User: The target is Sigma-70 region 2 from Sphingobacterium nematocida.

Target sequence: MIVKTNMPTTIDTYWDKFLNGDKFAFEQIYRSLVPQLYEYGMRHYKDETLVRDAIQDVFVKFWESRAKLKNITSPKHYLLVAMKKRP

Starting nanobody, numbered sequentially: QVQLQESGGGLVQPGGSLRLSCAASGSISSIDSMGWYRQAPGKQREPVAISLLGRLLFYAEPVKGRFTISRDNAQNKVYLQMNSLKPEDTAVYYCWLGPFPSPVESWGQGTQVTVSS

Computed backbone of the complex, before any changes:
């Protein structure tokens, strides 16, 4: 029987500090999520310039809106949804 | 893969100034995250000044008001202007490029800054 354990992710480690305005916690979360958002964006936009713009926009808004994010369960999913909603 | 090379380190007296430069071997975008970290002997590498997403400027508390990060995207360079240097600023300074557009972040080899009488 294989026992799975839930290891803290970078996001789990830095989440509370991020919510409280810790800029370097935000940088850690950004670093852990950007590759995944880039992969998603290239599938959907098929244009690297649009992907770069989308990622910048959603992460800047993520930082600015951090006070509203204390109850979300998946920051990755939240950001992916934000990318989908862009025109 | 972008290669990063720092320059401008050296020995300086307390109260002096240095300007670090970081040259990138490939194109960098105005929205790429870049910055400077430092590591003093026996300590962990720590962030100093980060330009995140090309828009958000973060400085470590000990350097606020004394250090300024800037970038020249046309020349693929990042700078750190260090004023009012203190002995506590003595460290190897590393240029950093975040994991965008590539999924792999890049680090320079480091440049020594020594602040002493």
């Amino acid at each position: 029987m294989i026992v799975k354990t839930n290891m803290p992710t970078t996001i789990d480690t830095y989440w509370d500090k991020f919510l409280n305005g810790d800029k370097f916690a935000f940088e850690q979360i950004y670093r852990s999520l950007v590759p995944q958002l880039y992969e998603y964006g290239m599938r959907h936009y098929k244009d690297e310039t649009l992907v770069r713009d989308a990622i910048q926009d959603v992460f800047v808004k993520f930082w600015e809106s951090r006070a509203k994010l204390k109850n979300i369960t998946s920051p990755k999913h939240y950001l992916l949804v934000a990318m989908k909603k862009r025109p | 893969q972008v290669q990063l090379q720092e320059s401008g380190g050296g020995l300086v007296q307390p109260g002096g100034s240095l300007r670090l430069s970081c040259a990138a071997s490939g194109s960098i975008s105005s929205i790429d995250s870049m910055g400077w970290y430092r590591q003093a002997p026996g300590k962990q590498r720590e962030p100093v000044a980060i330009s995140l997403l090309g828009r958000l400027l973060f400085y470590a508390e000990p350097v606020k008001g004394r250090f300024t990060i800037s970038r020249d995207n046309a020349q693929n360079k990042v700078y750190l202007q260090m004023n009012s240097l203190k002995p506590e600023d003595t460290a190897v300074y590393y240029c950093w490029l975040g994991p965008f557009p590539s999924p792999v972040e890049s680090w320079g080899q480091g440049t020594q800054v020594t602040v002493s009488s």

Advisor: All structures and binding changes here are computed predictions, not experimental observations.

User: How does Ile31Thr in the binder's CDR1 compare with the starting design?

Advisor: It probably matches it. Ile31 rests against the target's Arg52 and Gln56; threonine keeps the Gln56 contact and hydrogen-bonds to Arg52, apparently an even trade. The starting design remains the current lead.

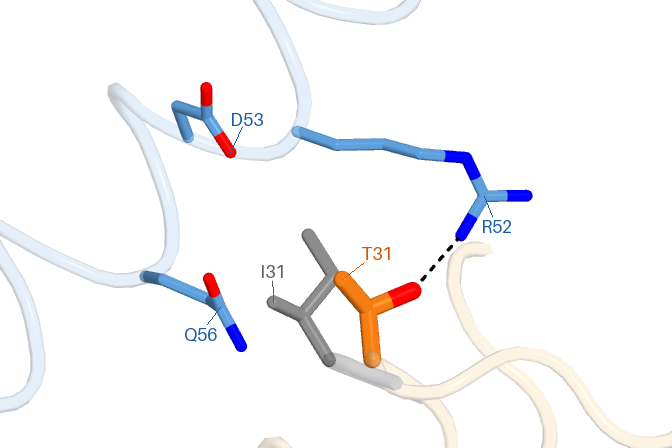
Ile31Thr near target Arg52 and Gln56, with the old side chain gray, the new one orange and target residues blue. These views use one predicted model apiece and draw its polar contacts as dashes; the text counts only contacts that most of the models share.

User: Which way does binding move with Ser33Ala and, in CDR3, Pro103Gln?

Advisor: No real shift is predicted, so neither is kept. Alanine gives up serine's hydrogen bond to the target's Tyr30, suggesting that bond is dispensable or compensated elsewhere. Position 103 only grazes the target with either side chain.

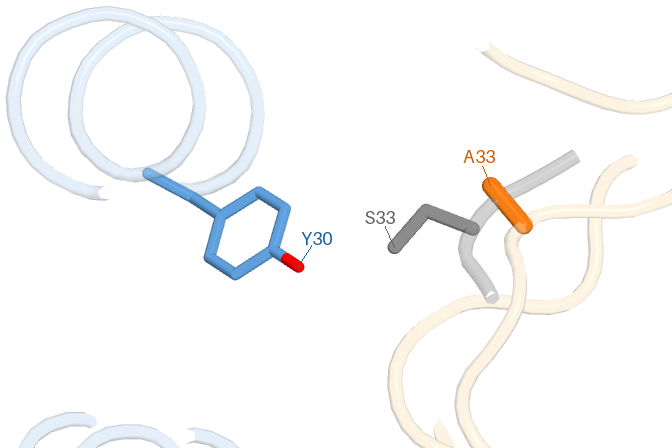
Ser33Ala beside target Tyr30.

User: Does the binder lose affinity with Phe58Val and Pro99Asn?

Advisor: Yes, a loss is predicted, and both are dropped. Phe58 in CDR2 lies against the target's Lys23, Phe24 and Phe26, while Pro99 in CDR3 meets its Arg31. Valine may be too short for that patch, but the variant cannot be placed reliably, and either change could be responsible.

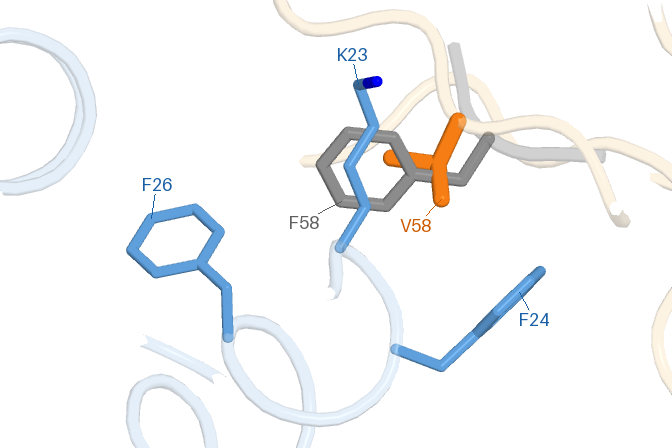
Phe58Val with target Lys23, Phe24 and Phe26.

User: How do Ser33Val and Tyr59Met fare against the current lead?

Advisor: They probably underperform it by a wide margin and are discarded. Ser33 bonds to the target's Tyr30, and Tyr59 in CDR2 only brushes its Phe24. Branched valine might crowd Tyr30, but with no trustworthy pose the cause stays open.

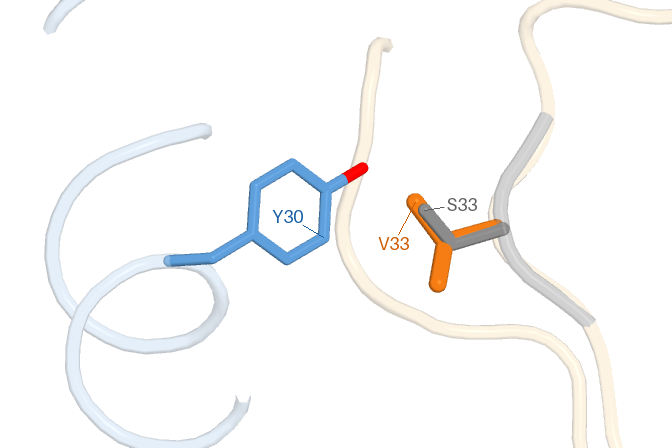
Ser33Val beside target Tyr30, with the variant laid onto the earlier design's pose.

User: Which direction does binding take with Leu53Phe and Leu56Tyr in CDR2?

Advisor: It is expected to stay level, so the leucines remain. Phe53 keeps leucine's contacts with the target's Phe26, Tyr30, Gln56 and Phe59 and adds Val60, but loses a backbone hydrogen bond to Gln56. Tyr56 stays on the target's Trp63 while trading Phe26 for Val60. This hydrophobic patch seems to accept rings without rewarding them.

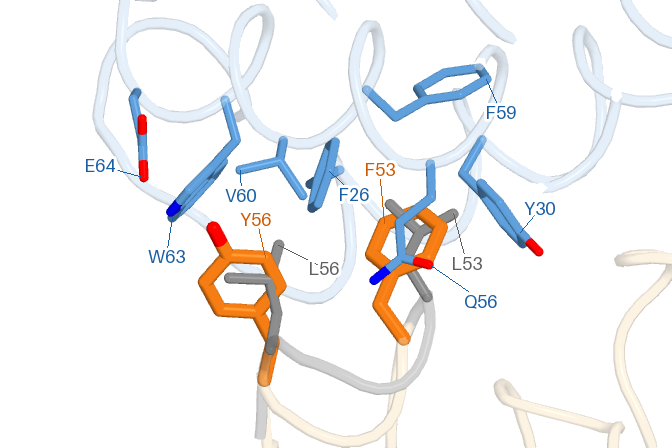
Leu53Phe and Leu56Tyr among target Phe26, Tyr30, Phe59, Val60 and Trp63.

User: Does Phe58Leu cost affinity?

Advisor: No, predicted affinity is preserved, though the current lead stands. Leucine lets go of the target's Phe26 but still covers Lys23 and Phe24, so an aromatic ring appears unnecessary here.

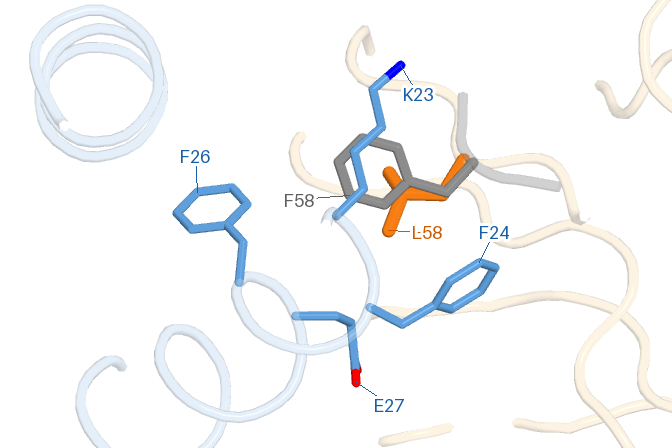
Phe58Leu with target Lys23, Phe24 and Phe26.

User: How does the binder compare with Ser33Gly and Phe100Tyr?

Advisor: It probably matches the current lead, which stays. Glycine all but leaves the target's Tyr30. In CDR3, Tyr100 occupies phenylalanine's place among the target's Val34, Tyr38, Arg52 and Ile55, adding a hydrogen bond to the Arg52 backbone. Gains and losses may cancel.

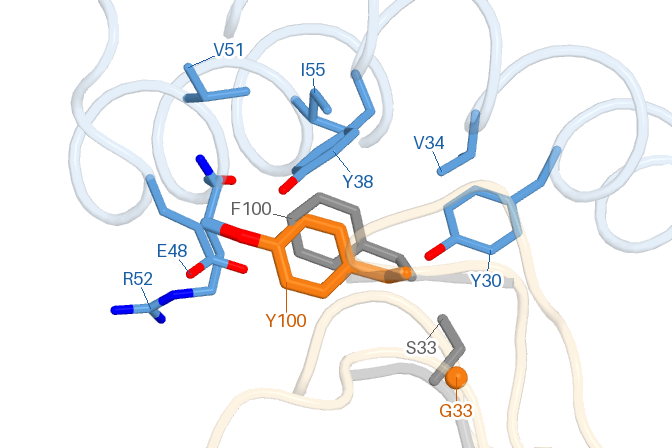
Phe100Tyr and Ser33Gly with target Tyr30, Val34, Tyr38, Arg52 and Ile55.

User: Which way does Ile31Leu move binding?

Advisor: Upward: predicted binding improves, and this becomes the current lead. Leucine touches the same target residues, Arg52 and Gln56, while the binder loses Asp32's salt bridge and Ser33's hydrogen bond. The contacts don't explain the gain; leucine's different branching may simply fit better.

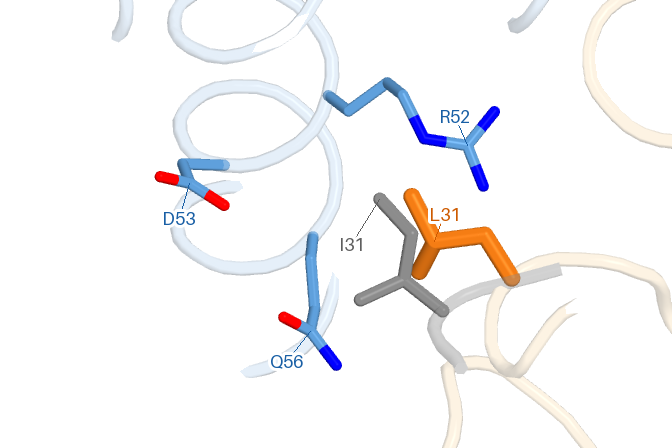
Ile31Leu near target Arg52 and Gln56.

User: Is affinity lost with Arg55Tyr and Pro103His?

Advisor: Yes, in the prediction, so neither is adopted. Tyr55 in CDR2 keeps arginine's contact with the target's Val60 and hydrogen-bonds to Glu64. His103, however, abandons proline's contact with the target's Pro35 and only skims Arg52. Either change could account for the decline.

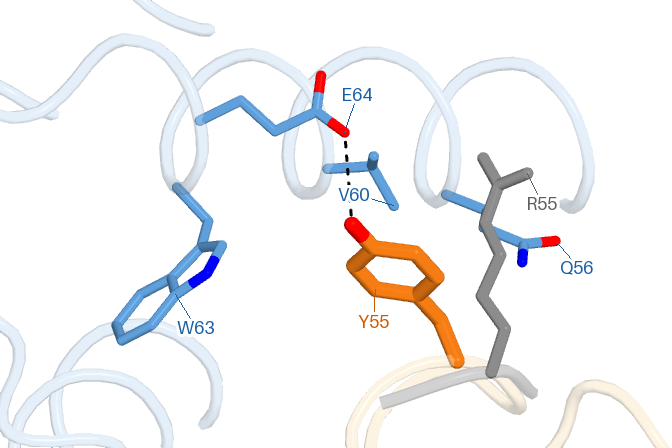
Arg55Tyr near target Val60, Trp63 and Glu64.

User: How do Phe58Met and Trp96Arg measure up?

Advisor: They probably outperform the current lead by a large margin, and both carry forward. In CDR3, Trp96 merely leans on the target's Glu27, whereas arginine forms a salt bridge with it, despite the like-charged Arg31 nearby. Met58 keeps the target's Lys23 and Phe24, exchanging Phe26 and Trp63 for Glu27. The charge pairing is a plausible cause, but neither change is tested alone.

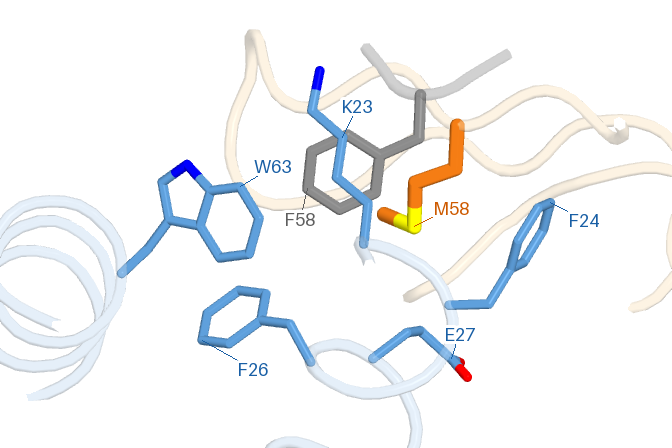
Phe58Met with target Lys23, Phe24, Phe26, Glu27 and Trp63.

User: Where does binding go with Gly98Ser and Pro103Met in CDR3?

Advisor: It is predicted to rise, making this the current lead. Serine settles against the target's Arg31, which glycine hardly reaches. Methionine gives up proline's backbone hydrogen bond to Arg31 but stretches beyond Pro35, across the target's Tyr30, Arg31 and Val34. Fuller coverage of this helix may explain the pair's gain.

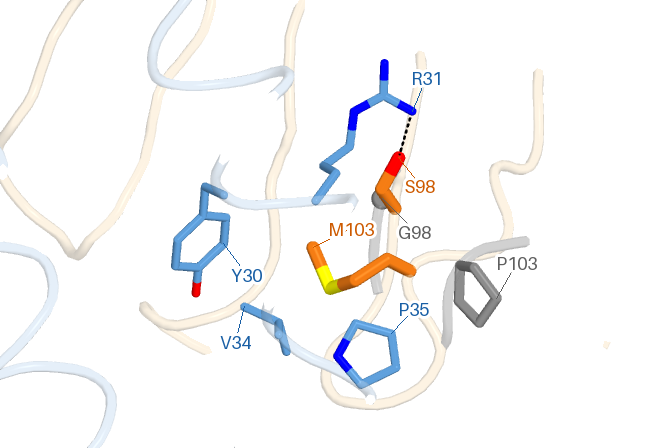
Pro103Met and Gly98Ser against target Tyr30, Arg31, Val34 and Pro35.

User: Does Leu31Glu lose affinity?

Advisor: Yes, modelled affinity falls, and leucine stays. Glutamate forms a salt bridge with the target's Arg52, but loses the Gln56 contact and approaches negatively charged Asp53. Repulsion and lost packing may outweigh the bridge.

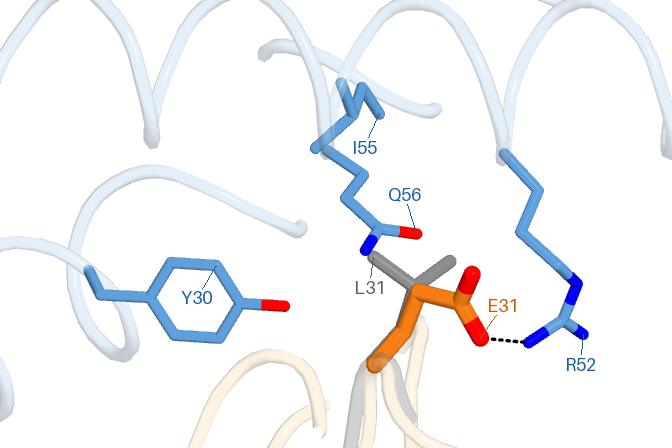
Leu31Glu with target Tyr30, Arg52 and Gln56.

User: How does Leu52Lys in CDR2 compare with the current lead?

Advisor: It probably falls far short and is set aside. Leucine nestles among the target's Phe26, Glu27 and Tyr30. Lysine still meets both rings and forms a salt bridge with Glu27, but burying a charge there is likely costly, especially when the binder's Arg96 already pairs with that glutamate.

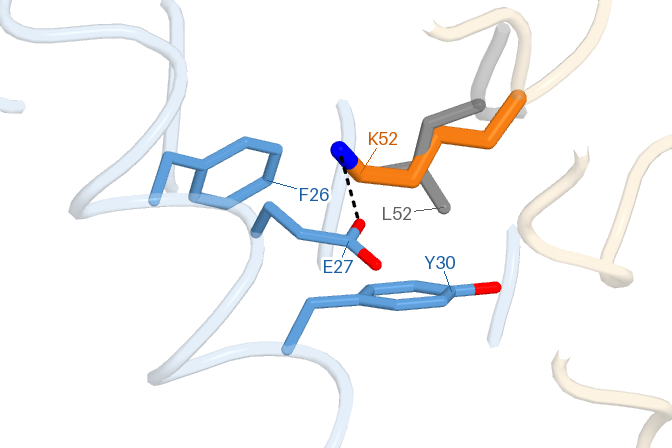
Leu52Lys among target Phe26, Glu27 and Tyr30.

User: Which way do Arg96Trp and Met103Asp shift binding?

Advisor: Steeply downward in the prediction, so neither is kept. Tryptophan cannot form the salt bridge to the target's Glu27, and short, charged aspartate seems a poor substitute for methionine against its Tyr30, Val34 and Pro35. No dependable pose emerges, so both explanations are tentative.

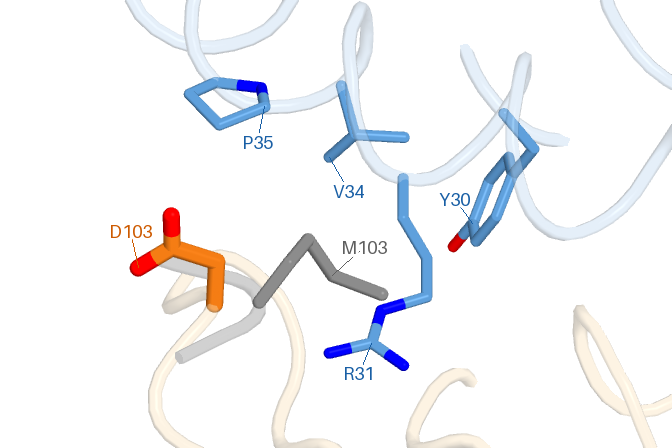
Met103Asp with target Tyr30, Arg31, Val34 and Pro35.

User: Does Leu31Trp give up affinity?

Advisor: Yes, it is expected to, and the current lead stands. Tryptophan retains the target's Arg52 but loses Gln56 and the backbone hydrogen bond to Tyr30. The binder's Ser29 and Ser30 also lose hydrogen bonds, suggesting that the bulky ring displaces CDR1.

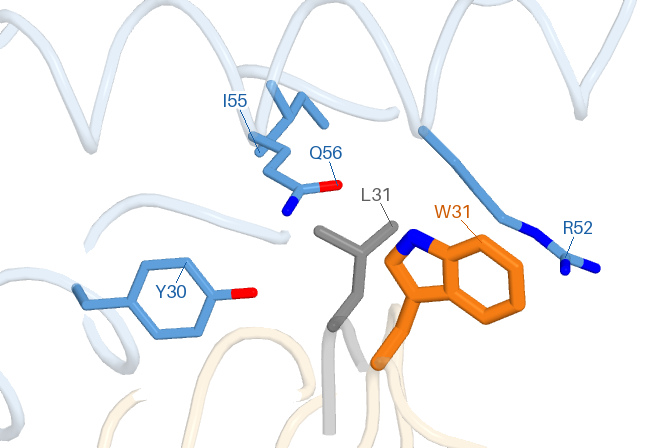
Leu31Trp with target Tyr30, Arg52 and Gln56.

User: How do Leu31Phe and Glu105Ile compare with the current lead?

Advisor: They probably underperform it heavily and are not adopted. Phe31 loses the target's Tyr30 and Gln56 and scarcely reaches Arg52. In CDR3, Ile105 replaces a salt bridge to the target's Arg31 with simple contact. Both could contribute.

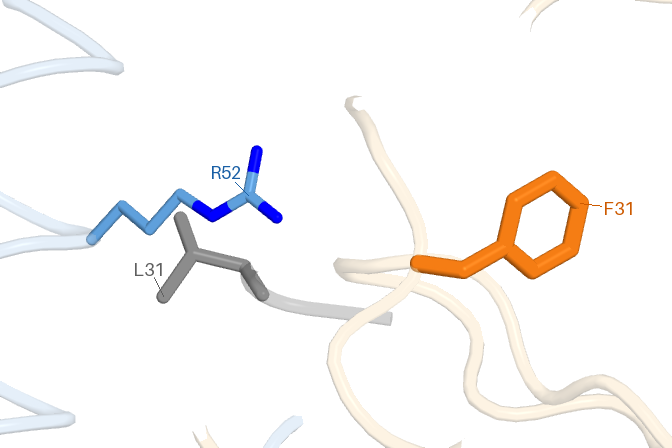
Leu31Phe near target Arg52, with the old binder laid onto the new pose.

User: Which design is best overall?

Advisor: The one from round eleven, carrying Ile31Leu, Phe58Met, Trp96Arg, Gly98Ser and Pro103Met. It is predicted to bind far better than the start, with a confidently modelled interface.

Final sequence: QVQLQESGGGLVQPGGSLRLSCAASGSISSLDSMGWYRQAPGKQREPVAISLLGRLLMYAEPVKGRFTISRDNAQNKVYLQMNSLKPEDTAVYYCRLSPFPSMVESWGQGTQVTVSS

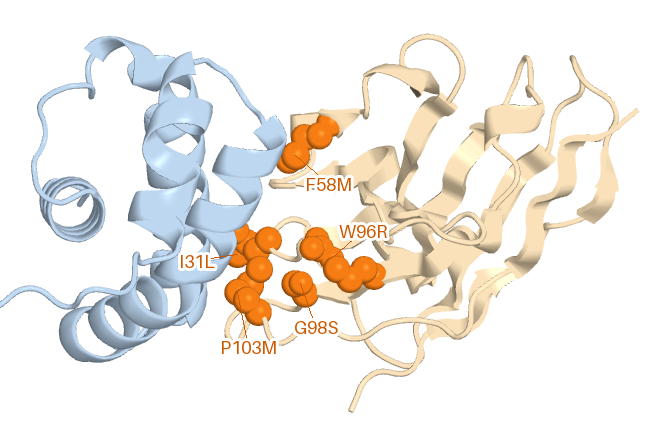
The final complex, with the target pale blue, the binder pale orange and side chains that differ from the start as orange spheres.

User: What does this target want from a binder?

Advisor: The predictions favor hydrophobic coverage of its helices. Binder leucines 52, 53 and 56 cover the target's Phe26, Tyr30, Phe59 and Trp63, while a flexible nonpolar residue at 58 meets Phe24. In CDR3, an aromatic at 100 sits among the target's Val34, Tyr38 and Ile55, and Met103 spans Tyr30 to Pro35.

They also favor the binder's Arg96 opposite target Glu27, and its Glu105 and Ser98 by target Arg31, although these are only tested in paired changes. Position 31 does best with leucine, and small residues are tolerated at 33.

They disfavor glutamate or large rings at binder position 31, lysine at 52 and, less certainly, valine at 33 or 58 and aspartate at 103. A new salt bridge appears not to pay when it displaces a well-fitted leucine.